# Nanobody edits against a PepSY domain-containing protein

A strand-borne tyrosine, set among aliphatic and acidic side chains, distinguished the binding site on the target, a PepSY domain-containing protein from Naasia. All structures and outcomes described here were computed, and no affinity was measured.

Target sequence (possibly one domain of the protein): MIQLGTRWAYGATPPSRLTEDVVGIIRDVEVLALEEGGEGDADPRESMWTLTWLEGRPHATLEFITSTGVQYTVTVNSVTGAAEVLVTDDQAESDGWDD

Starting nanobody: DVQLVESGGGLVQAGGSLRVSCAASGRTIDDYVVGWFRQAPGKEREFVAAIVGSSGIMYYADSVKGRFTISRDSAKNTVYLQMNSLKPEDTAVYYCAAKDESKGRGPLRREKVDYWGQGTQVTVSS

A model of the two together, with the target as the first chain:
């Protein structure tokens, strides 16, 4: 249940209060999540976004954990105001060396 | 080939600030996801922040939210990490890392990194 904000479906128009920069990043995150997929072939296109406002700043979280254990939150930098993405990672060992 | 050279590490007191730089050569950073990992003694290397060269999308690990800012200067082919409100637990070797955007525009994964720098030590004293 959304307590502090608005929810909308993956791919749907984000809330109008969000700036064009934030909306653009939301679209980019949708592409990234689709490319990564979820555990067990979970499809991010069935997911929802949740928007909350903390100290006047938006926090839009995609309710989807990627196959690599990552969840994305789109927000703005408290100093610069620029849109940015927070990455929550539950799997420290999955960050092993590639080479 | 891309070469990455970090600079700006050092010793700083808790609560202080430090800026580390990653100068790239060989290729423009505009074609790469470039960012930072760090490794504290006895711990796994962890993602800190990254910036997508083509779009400027910035990624941050939750542990550095609101304290660290990644940025770039395409003219100098350099990526910066501004570290504020430093804590002793931020003590680590900070590595610059890059991957070709053709491998995806997501945050850097250790297994997907194409190029690593040598690392620069950041020590935060209590």
């Amino acid at each position: 249940m959304i307590q502090l904000g608005t929810r909308w479906a993956y791919g749907a128009t984000p809330p109008s209060r969000l700036t064009e920069d934030v909306v653009g990043i939301i679209r980019d995150v949708e592409v990234l999540a689709l490319e990564e997929g979820g555990e067990g072939d979970a499809d991010p296109r069935e997911s929802m976004w949740t928007l909350t406002w903390l100290e006047g700043r938006p926090h839009a979280t995609l309710e989807f954990i990627t196959s690599t254990g990552v969840q994305y939150t789109v927000t703005v930098n408290s100093v610069t105001g620029a849109a940015e993405v927070l990455v929550t990672d539950d799997q420290a060992e999955s960050d092993g060396w590639d080479d | 080939d891309v070469q990455l050279v970090e600079s700006g590490g050092g010793l700083v007191q808790a609560g202080g600030s430090l800026r580390v730089s990653c100068a790239a050569s060989g290729r423009t950073i505009d074609d790469y996801v470039v960012g930072w990992f760090r490794q504290a003694p006895g711990k796994e290397r962890e993602f800190v922040a990254a910036i997508v060269g083509s779009s400027g999308i910035m990624y941050y690990a939750d542990s550095v939210k609101g304290r660290f800012t990644i940025s770039r200067d395409s003219a100098k082919n350099t990526v910066y990490l501004q570290m504020n409100s430093l804590k002793p637990e931020d003590t680590a070797v900070y590595y610059c890392a890059a991957k070709d955007e053709s491998k995806g525009r997501g945050p850097l994964r250790r297994e997907k990194v194409d190029y690593w720098g040598q690392g620069t030590q950041v020590t935060v004293s209590s």

Numbering runs sequentially along each chain, without an antibody scheme. Edited residues belong to the nanobody, and the residues they touch belong to the target.

That tyrosine, target Tyr72, lay near a helix bearing Asp28 and Leu32. Nanobody residues 58, 60 and 62 formed backbone hydrogen bonds with a target strand at Val85 and Val87. Each round edited the baseline, the best design up to that point.

## Round 1: Positions 57, 106 and 107

Ile57Asn changed a CDR2 residue resting on target Asp28. In CDR3, Gly106Ile replaced a glycine grazing Leu32 and Glu36, and Pro107Val a proline against Tyr72 and Val87.

Predicted binding was essentially unchanged, and the baseline stayed. In a shifted pose, Asn57 met Ile25 and hydrogen-bonded to Asp28, Ile106 lay against Leu32, and nanobody Phe47 reached Val87. Val107 only brushed Leu32, so gains and losses may have cancelled.

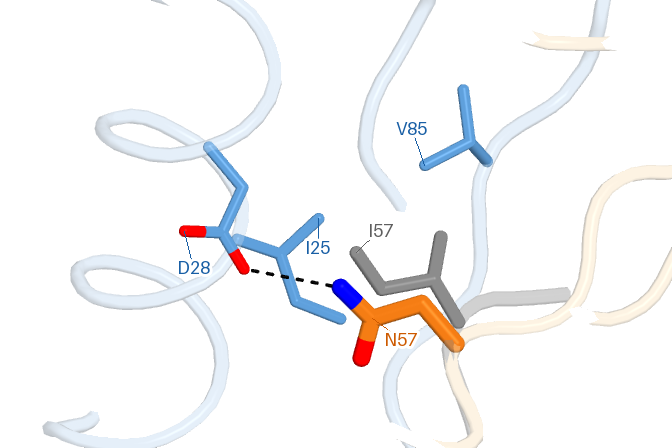
Ile57Asn near target Ile25, Asp28 and Val85, with the old side chain gray, the new one orange and target residues blue. Each close-up shows one of several predicted models, with close polar atoms joined by dashes; the text counts only contacts that most of the models share.

## Round 2: Position 59

Tyr59Trp enlarged the CDR2 ring that sat against target Leu32, Tyr72, Val85 and Val87.

The edit was predicted to weaken binding severely and was dropped. No reliable pose emerged; the indole was probably too bulky for this hydrophobic patch.

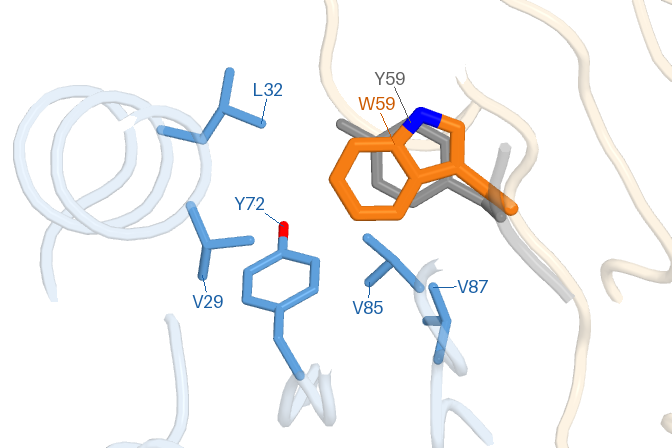
Tyr59Trp with target Leu32, Tyr72, Val85 and Val87.

## Round 3: Positions 59, 109 and 113

Tyr59Ser removed the same ring. Arg109Asn replaced a CDR3 arginine that hydrogen-bonded to target Thr68, touched Val70 and formed a salt bridge with Asp89. Val113Phe altered a CDR3 residue without steady contact.

Weaker binding was predicted, and the set was discarded. The complex could not be modelled confidently. Lost hydrophobic surface at 59 was a plausible cause, though no edit was isolated.

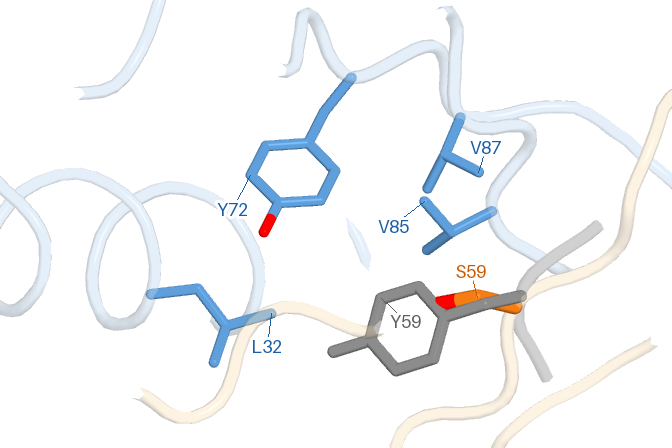
Tyr59Ser with target Leu32, Tyr72, Val85 and Val87.

## Round 4: Position 57

Ile57Phe put an aromatic ring where isoleucine rested on target Asp28.

Predicted binding fell sharply, so isoleucine stayed. The pose was uncertain, but a large, rigid ring may have fitted poorly beside the helix.

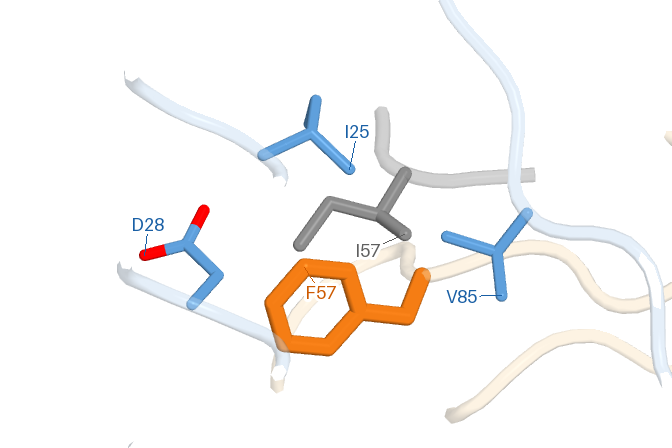
Ile57Phe near target Ile25, Asp28 and Val85.

## Round 5: Positions 59 and 105

Tyr59Met placed a flexible chain where the ring met the hydrophobic patch, while Arg105Trp replaced a CDR3 arginine that skimmed target Leu32.

The pair left predicted binding about level and was not kept. Met59 retained only Val85, but Trp105 settled on Leu32 and nanobody Phe47 on Val87. These neighbours may have covered surface that the tyrosine had vacated.

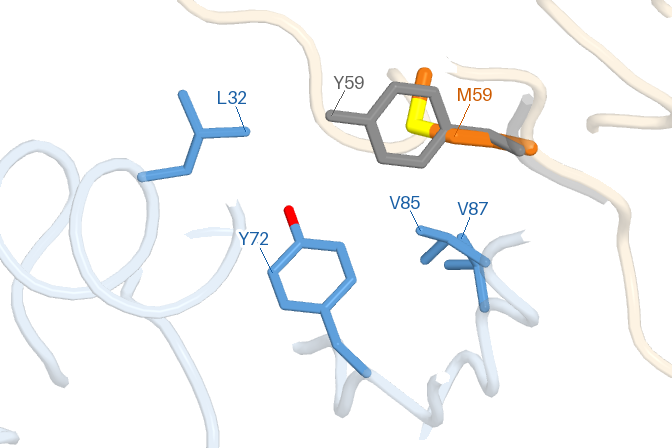
Tyr59Met with target Leu32, Tyr72, Val85 and Val87.

## Round 6: Position 110

Arg110Pro changed a CDR3 residue with no lasting target contact.

No appreciable change in binding was predicted, and the baseline stood. Although nanobody Phe47 again reached Val87, Pro110 made no steady contact either, suggesting that this side chain contributed little.

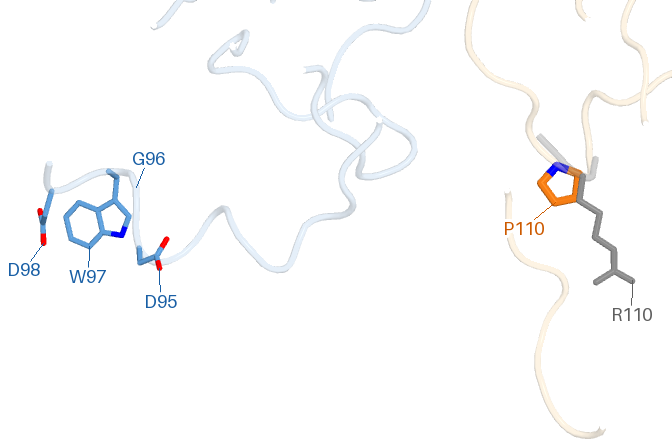
Arg110Pro near target Asp95, Gly96, Trp97 and Asp98.

## Round 7: Positions 58, 99 and 109

Met58Gly removed a CDR2 side chain lying on target Glu84, at a position backbone-bonded to Val85. In CDR3, Lys99Gln changed a residue without steady contact, and Arg109His replaced the partner of Thr68, Val70 and Asp89.

Together they were predicted to strengthen binding, and all three entered the baseline. The pose moved: Gly58 kept its backbone bond, His109 touched Thr68 and hydrogen-bonded to Glu36, and Gln99 remained uninvolved. Nanobody Phe47 gained Val87, while Ile57 left Asp28. Glycine may have eased the strand pairing, and the salt bridge appeared dispensable, but individual contributions were unresolved.

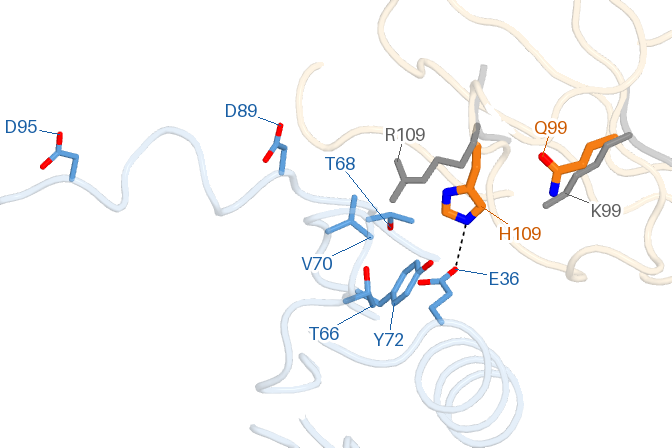
Arg109His and Lys99Gln, with target residues including Glu36, Thr68, Val70 and Asp89.

## Round 8: Positions 58, 59 and 106

Gly58Leu added a side chain at the backbone bond to target Val85. Tyr59Arg replaced the ring on the hydrophobic patch, and Gly106Lys a glycine just reaching Leu32.

A large loss of binding was predicted, with no dependable pose, and none was retained. Burying a charge at 59 was probably costly, although either glycine replacement could also have contributed.

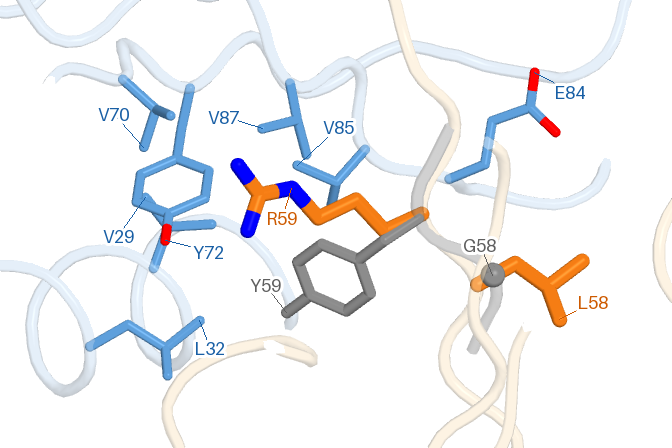
Tyr59Arg and Gly58Leu laid onto the earlier design's pose, near target Leu32, Tyr72, Glu84 and Val85.

## Round 9: Positions 58, 59 and 106

Gly58Tyr, Tyr59Asp and Gly106Pro revisited the same residues, which respectively bonded to target Val85, covered the hydrophobic patch and brushed Leu32.

The combination was predicted to weaken binding greatly and was set aside. No convincing pose formed. A carboxylate among nonpolar side chains, bulk at 58 or a constrained backbone at 106 could each have been responsible.

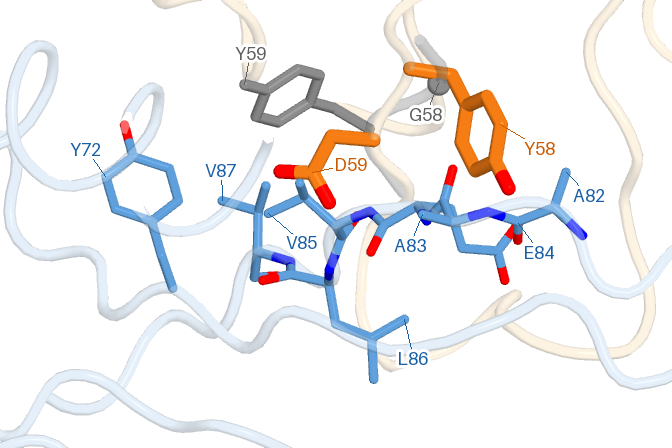
Tyr59Asp and Gly58Tyr laid onto the earlier design's pose, near target Tyr72, Glu84, Val85 and Val87.

## Round 10: Position 58

Gly58Asp introduced an acid where glycine hydrogen-bonded to the backbone of target Val85.

Predicted binding dropped steeply, and glycine stayed. The backbone bond survived in a displaced pose, with no side-chain contact added. The carboxylate may have been unwelcome near target Glu84, though the contacts did not establish this.

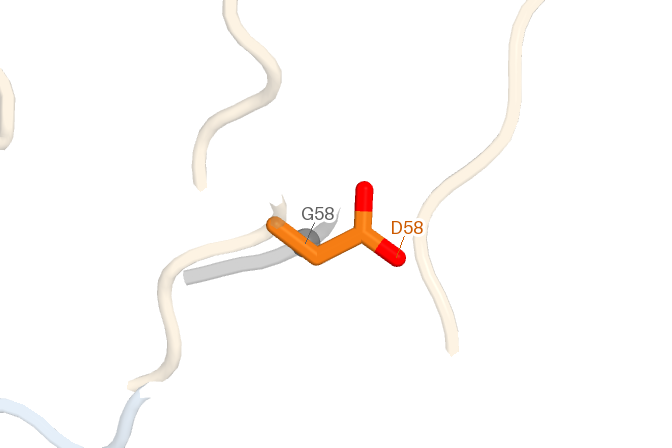
Gly58Asp, with no target residue close enough to be drawn.

## Round 11: Position 104

Gly104Leu extended a CDR3 residue that lightly touched target Leu32 and Glu35.

The edit was neutral for predicted binding and was not adopted. Leu104 did lie against Leu32, but this extra contact was perhaps too peripheral to matter.

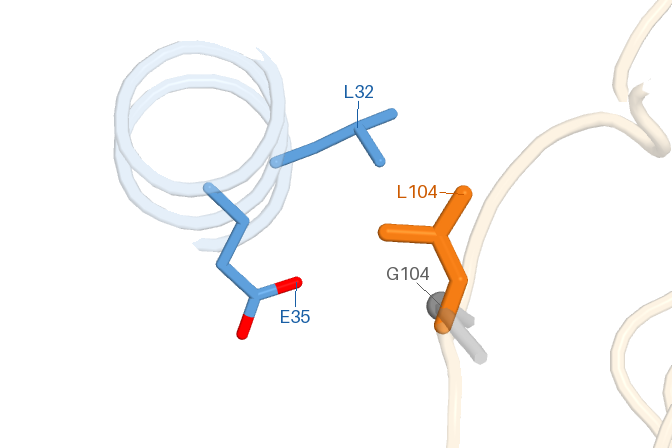
Gly104Leu beside target Leu32 and Glu35.

## Round 12: Position 106

Gly106Val added a branched side chain where glycine grazed target Leu32.

Binding was predicted to be far weaker, with no trustworthy pose, so the baseline held. This loop may have needed glycine's flexibility. Isoleucine had been tolerated in round 1, but on an earlier baseline with Pro107 also replaced, so any restriction probably depended on context.

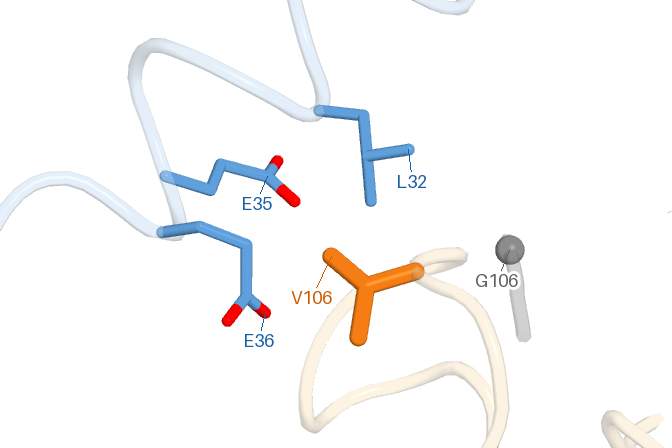
Gly106Val near target Leu32, Glu35 and Glu36.

## Round 13: Position 58

Gly58Val placed a small hydrophobic group at the backbone bond to target Val85.

It was predicted to weaken binding and was not kept. Val58 preserved the bond and touched Glu84, and nanobody Ile57 regained Asp28. Both contacts echoed the starting design with Met58, suggesting that a side chain here favored a less advantageous arrangement.

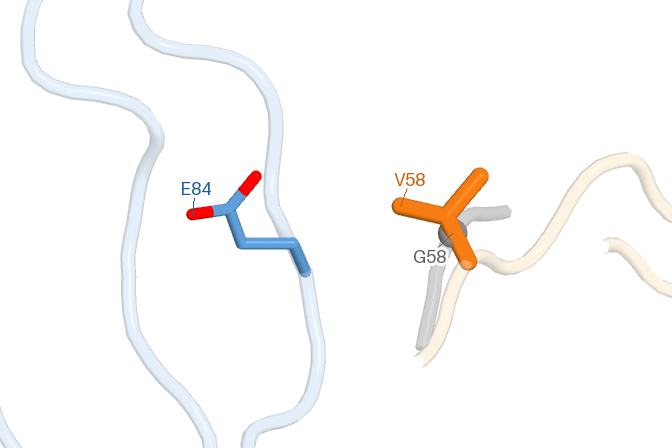
Gly58Val beside target Glu84.

## Round 14: Positions 104 and 107

Gly104Tyr replaced the glycine skimming target Leu32 and Glu35, and Pro107Met the proline against Tyr72 and Val87.

Stronger binding was predicted, and both edits were carried forward. In a shifted pose, Met107 lay against Leu32 and Tyr72 and made a backbone hydrogen bond to Glu36. Nanobody Arg105 gained Glu35, while Tyr104 only brushed Glu36, Ser67 and Thr68. Methionine offers a flexible hydrophobic chain and the backbone NH that proline lacks, a plausible explanation, though neither edit was tested alone.

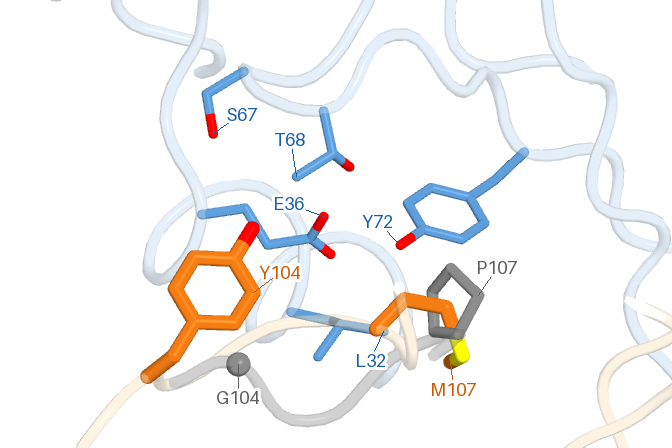
Pro107Met and Gly104Tyr, with the old binder laid onto the new pose, near target Leu32, Glu36, Thr68 and Tyr72.

## Round 15: Position 55

Ser55Gly trimmed a CDR2 residue in marginal contact with target Asp28.

This edit was predicted to strengthen binding and joined the baseline. Gly55 had no steady contact, but the pose adjusted and nanobody Tyr59 reached Val29. The benefit was probably indirect, with a freer loop seating the ring better.

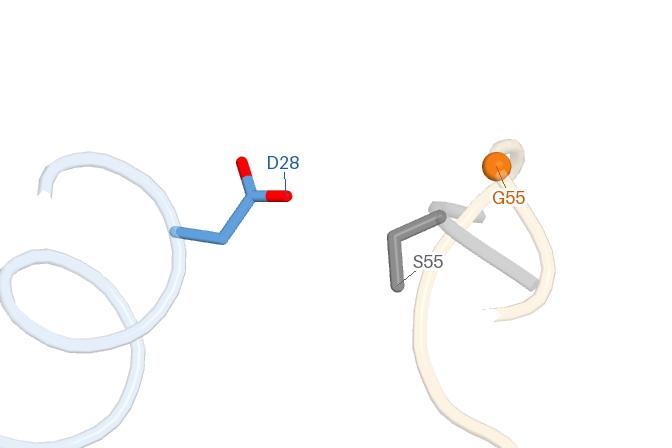
Ser55Gly near target Asp28.

## Round 16: Position 105

Arg105Pro replaced the CDR3 arginine now lying against target Glu35.

Predicted binding weakened drastically, and arginine stayed. No pose was reliable. Since tryptophan had been tolerated in round 5, backbone restriction seemed a likelier cause than lost charge alone.

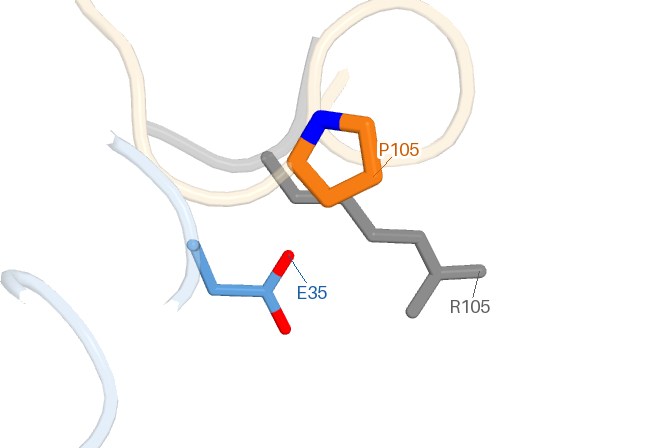
Arg105Pro laid onto the earlier design's pose, beside target Glu35.

## Round 17: Position 105

Arg105Lys exchanged the residue against target Glu35 for another long cation.

Predicted binding held steady, as did the baseline. Lys105 kept the Glu35 contact, and in a shifted pose nanobody Asp62 backbone-bonded to Val87. Similar length and charge probably made the two residues interchangeable.

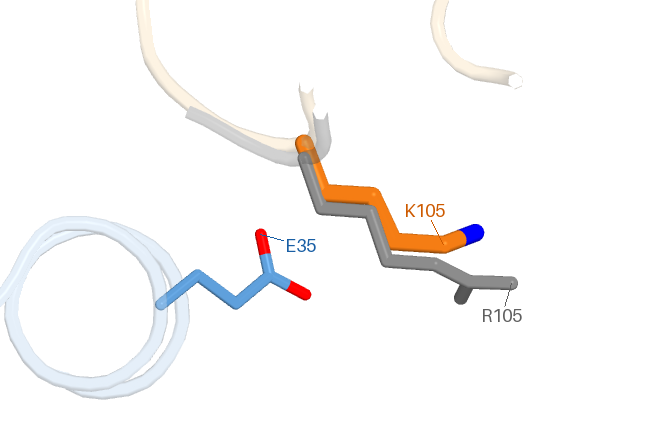
Arg105Lys beside target Glu35.

## Round 18: Position 57

Ile57Trp enlarged the CDR2 residue that now rested on target Ile25.

A large weakening of binding was predicted, and the edit was dropped. Trp57 touched Ile25, Asp28, Leu32 and Val85 and hydrogen-bonded to Asp28, while nanobody Asp62 reached Thr88 and Met107 reached Val70. However, the pose moved and nanobody Tyr59 lost Val29, Leu32 and Tyr72. The indole apparently made its contacts at the tyrosine's expense.

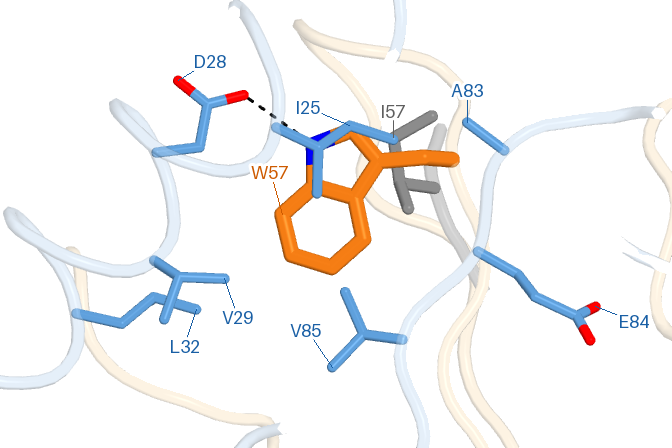
Ile57Trp with target Ile25, Asp28, Leu32 and Val85.

## Final design

The best design came from round 15 and carried Ser55Gly, Met58Gly, Lys99Gln, Gly104Tyr, Pro107Met and Arg109His. Its interface was modelled confidently, and it was predicted to bind far more strongly than the starting nanobody.

Final sequence: DVQLVESGGGLVQAGGSLRVSCAASGRTIDDYVVGWFRQAPGKEREFVAAIVGSGGIGYYADSVKGRFTISRDSAKNTVYLQMNSLKPEDTAVYYCAAQDESKYRGMLHREKVDYWGQGTQVTVSS

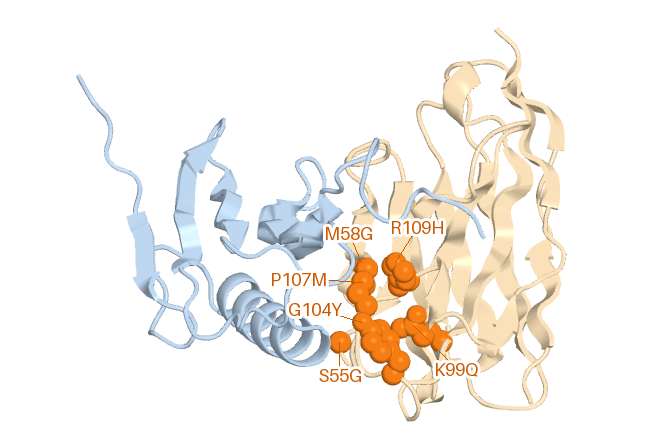
The whole final complex, with the target pale blue, the binder pale orange and side chains that differ from the start as orange spheres.

## What the target wants from a binder

The predictions favored backbone pairing of nanobody Gly58 and Tyr60 with the target strand at Val85 and Val87, flanked by nanobody Phe47 on Val87 and Lys65 on Leu86. Beside this, Tyr59 covered target Val29, Leu32, Tyr72, Val85 and Val87. Methionine was tolerated at 59 only in a design that also carried Trp105.

Elsewhere in CDR2, they favored glycine at 55 and a modest side chain such as isoleucine at 57. In CDR3, the preferred arrangement placed flexible, hydrophobic Met107 against target Leu32 and Tyr72, arginine or lysine at 105 against Glu35, and His109 against Thr68, although Met107 and His109 were never tested singly.

The predictions disfavored large aromatics at 57, replacing Gly58, tryptophan at 59, proline at 105 and valine at 106. Designs with serine or a charge at 59 also fared poorly, always alongside other edits. Overall, they favored keeping the strand paired and Tyr59 seated over simply adding contacts.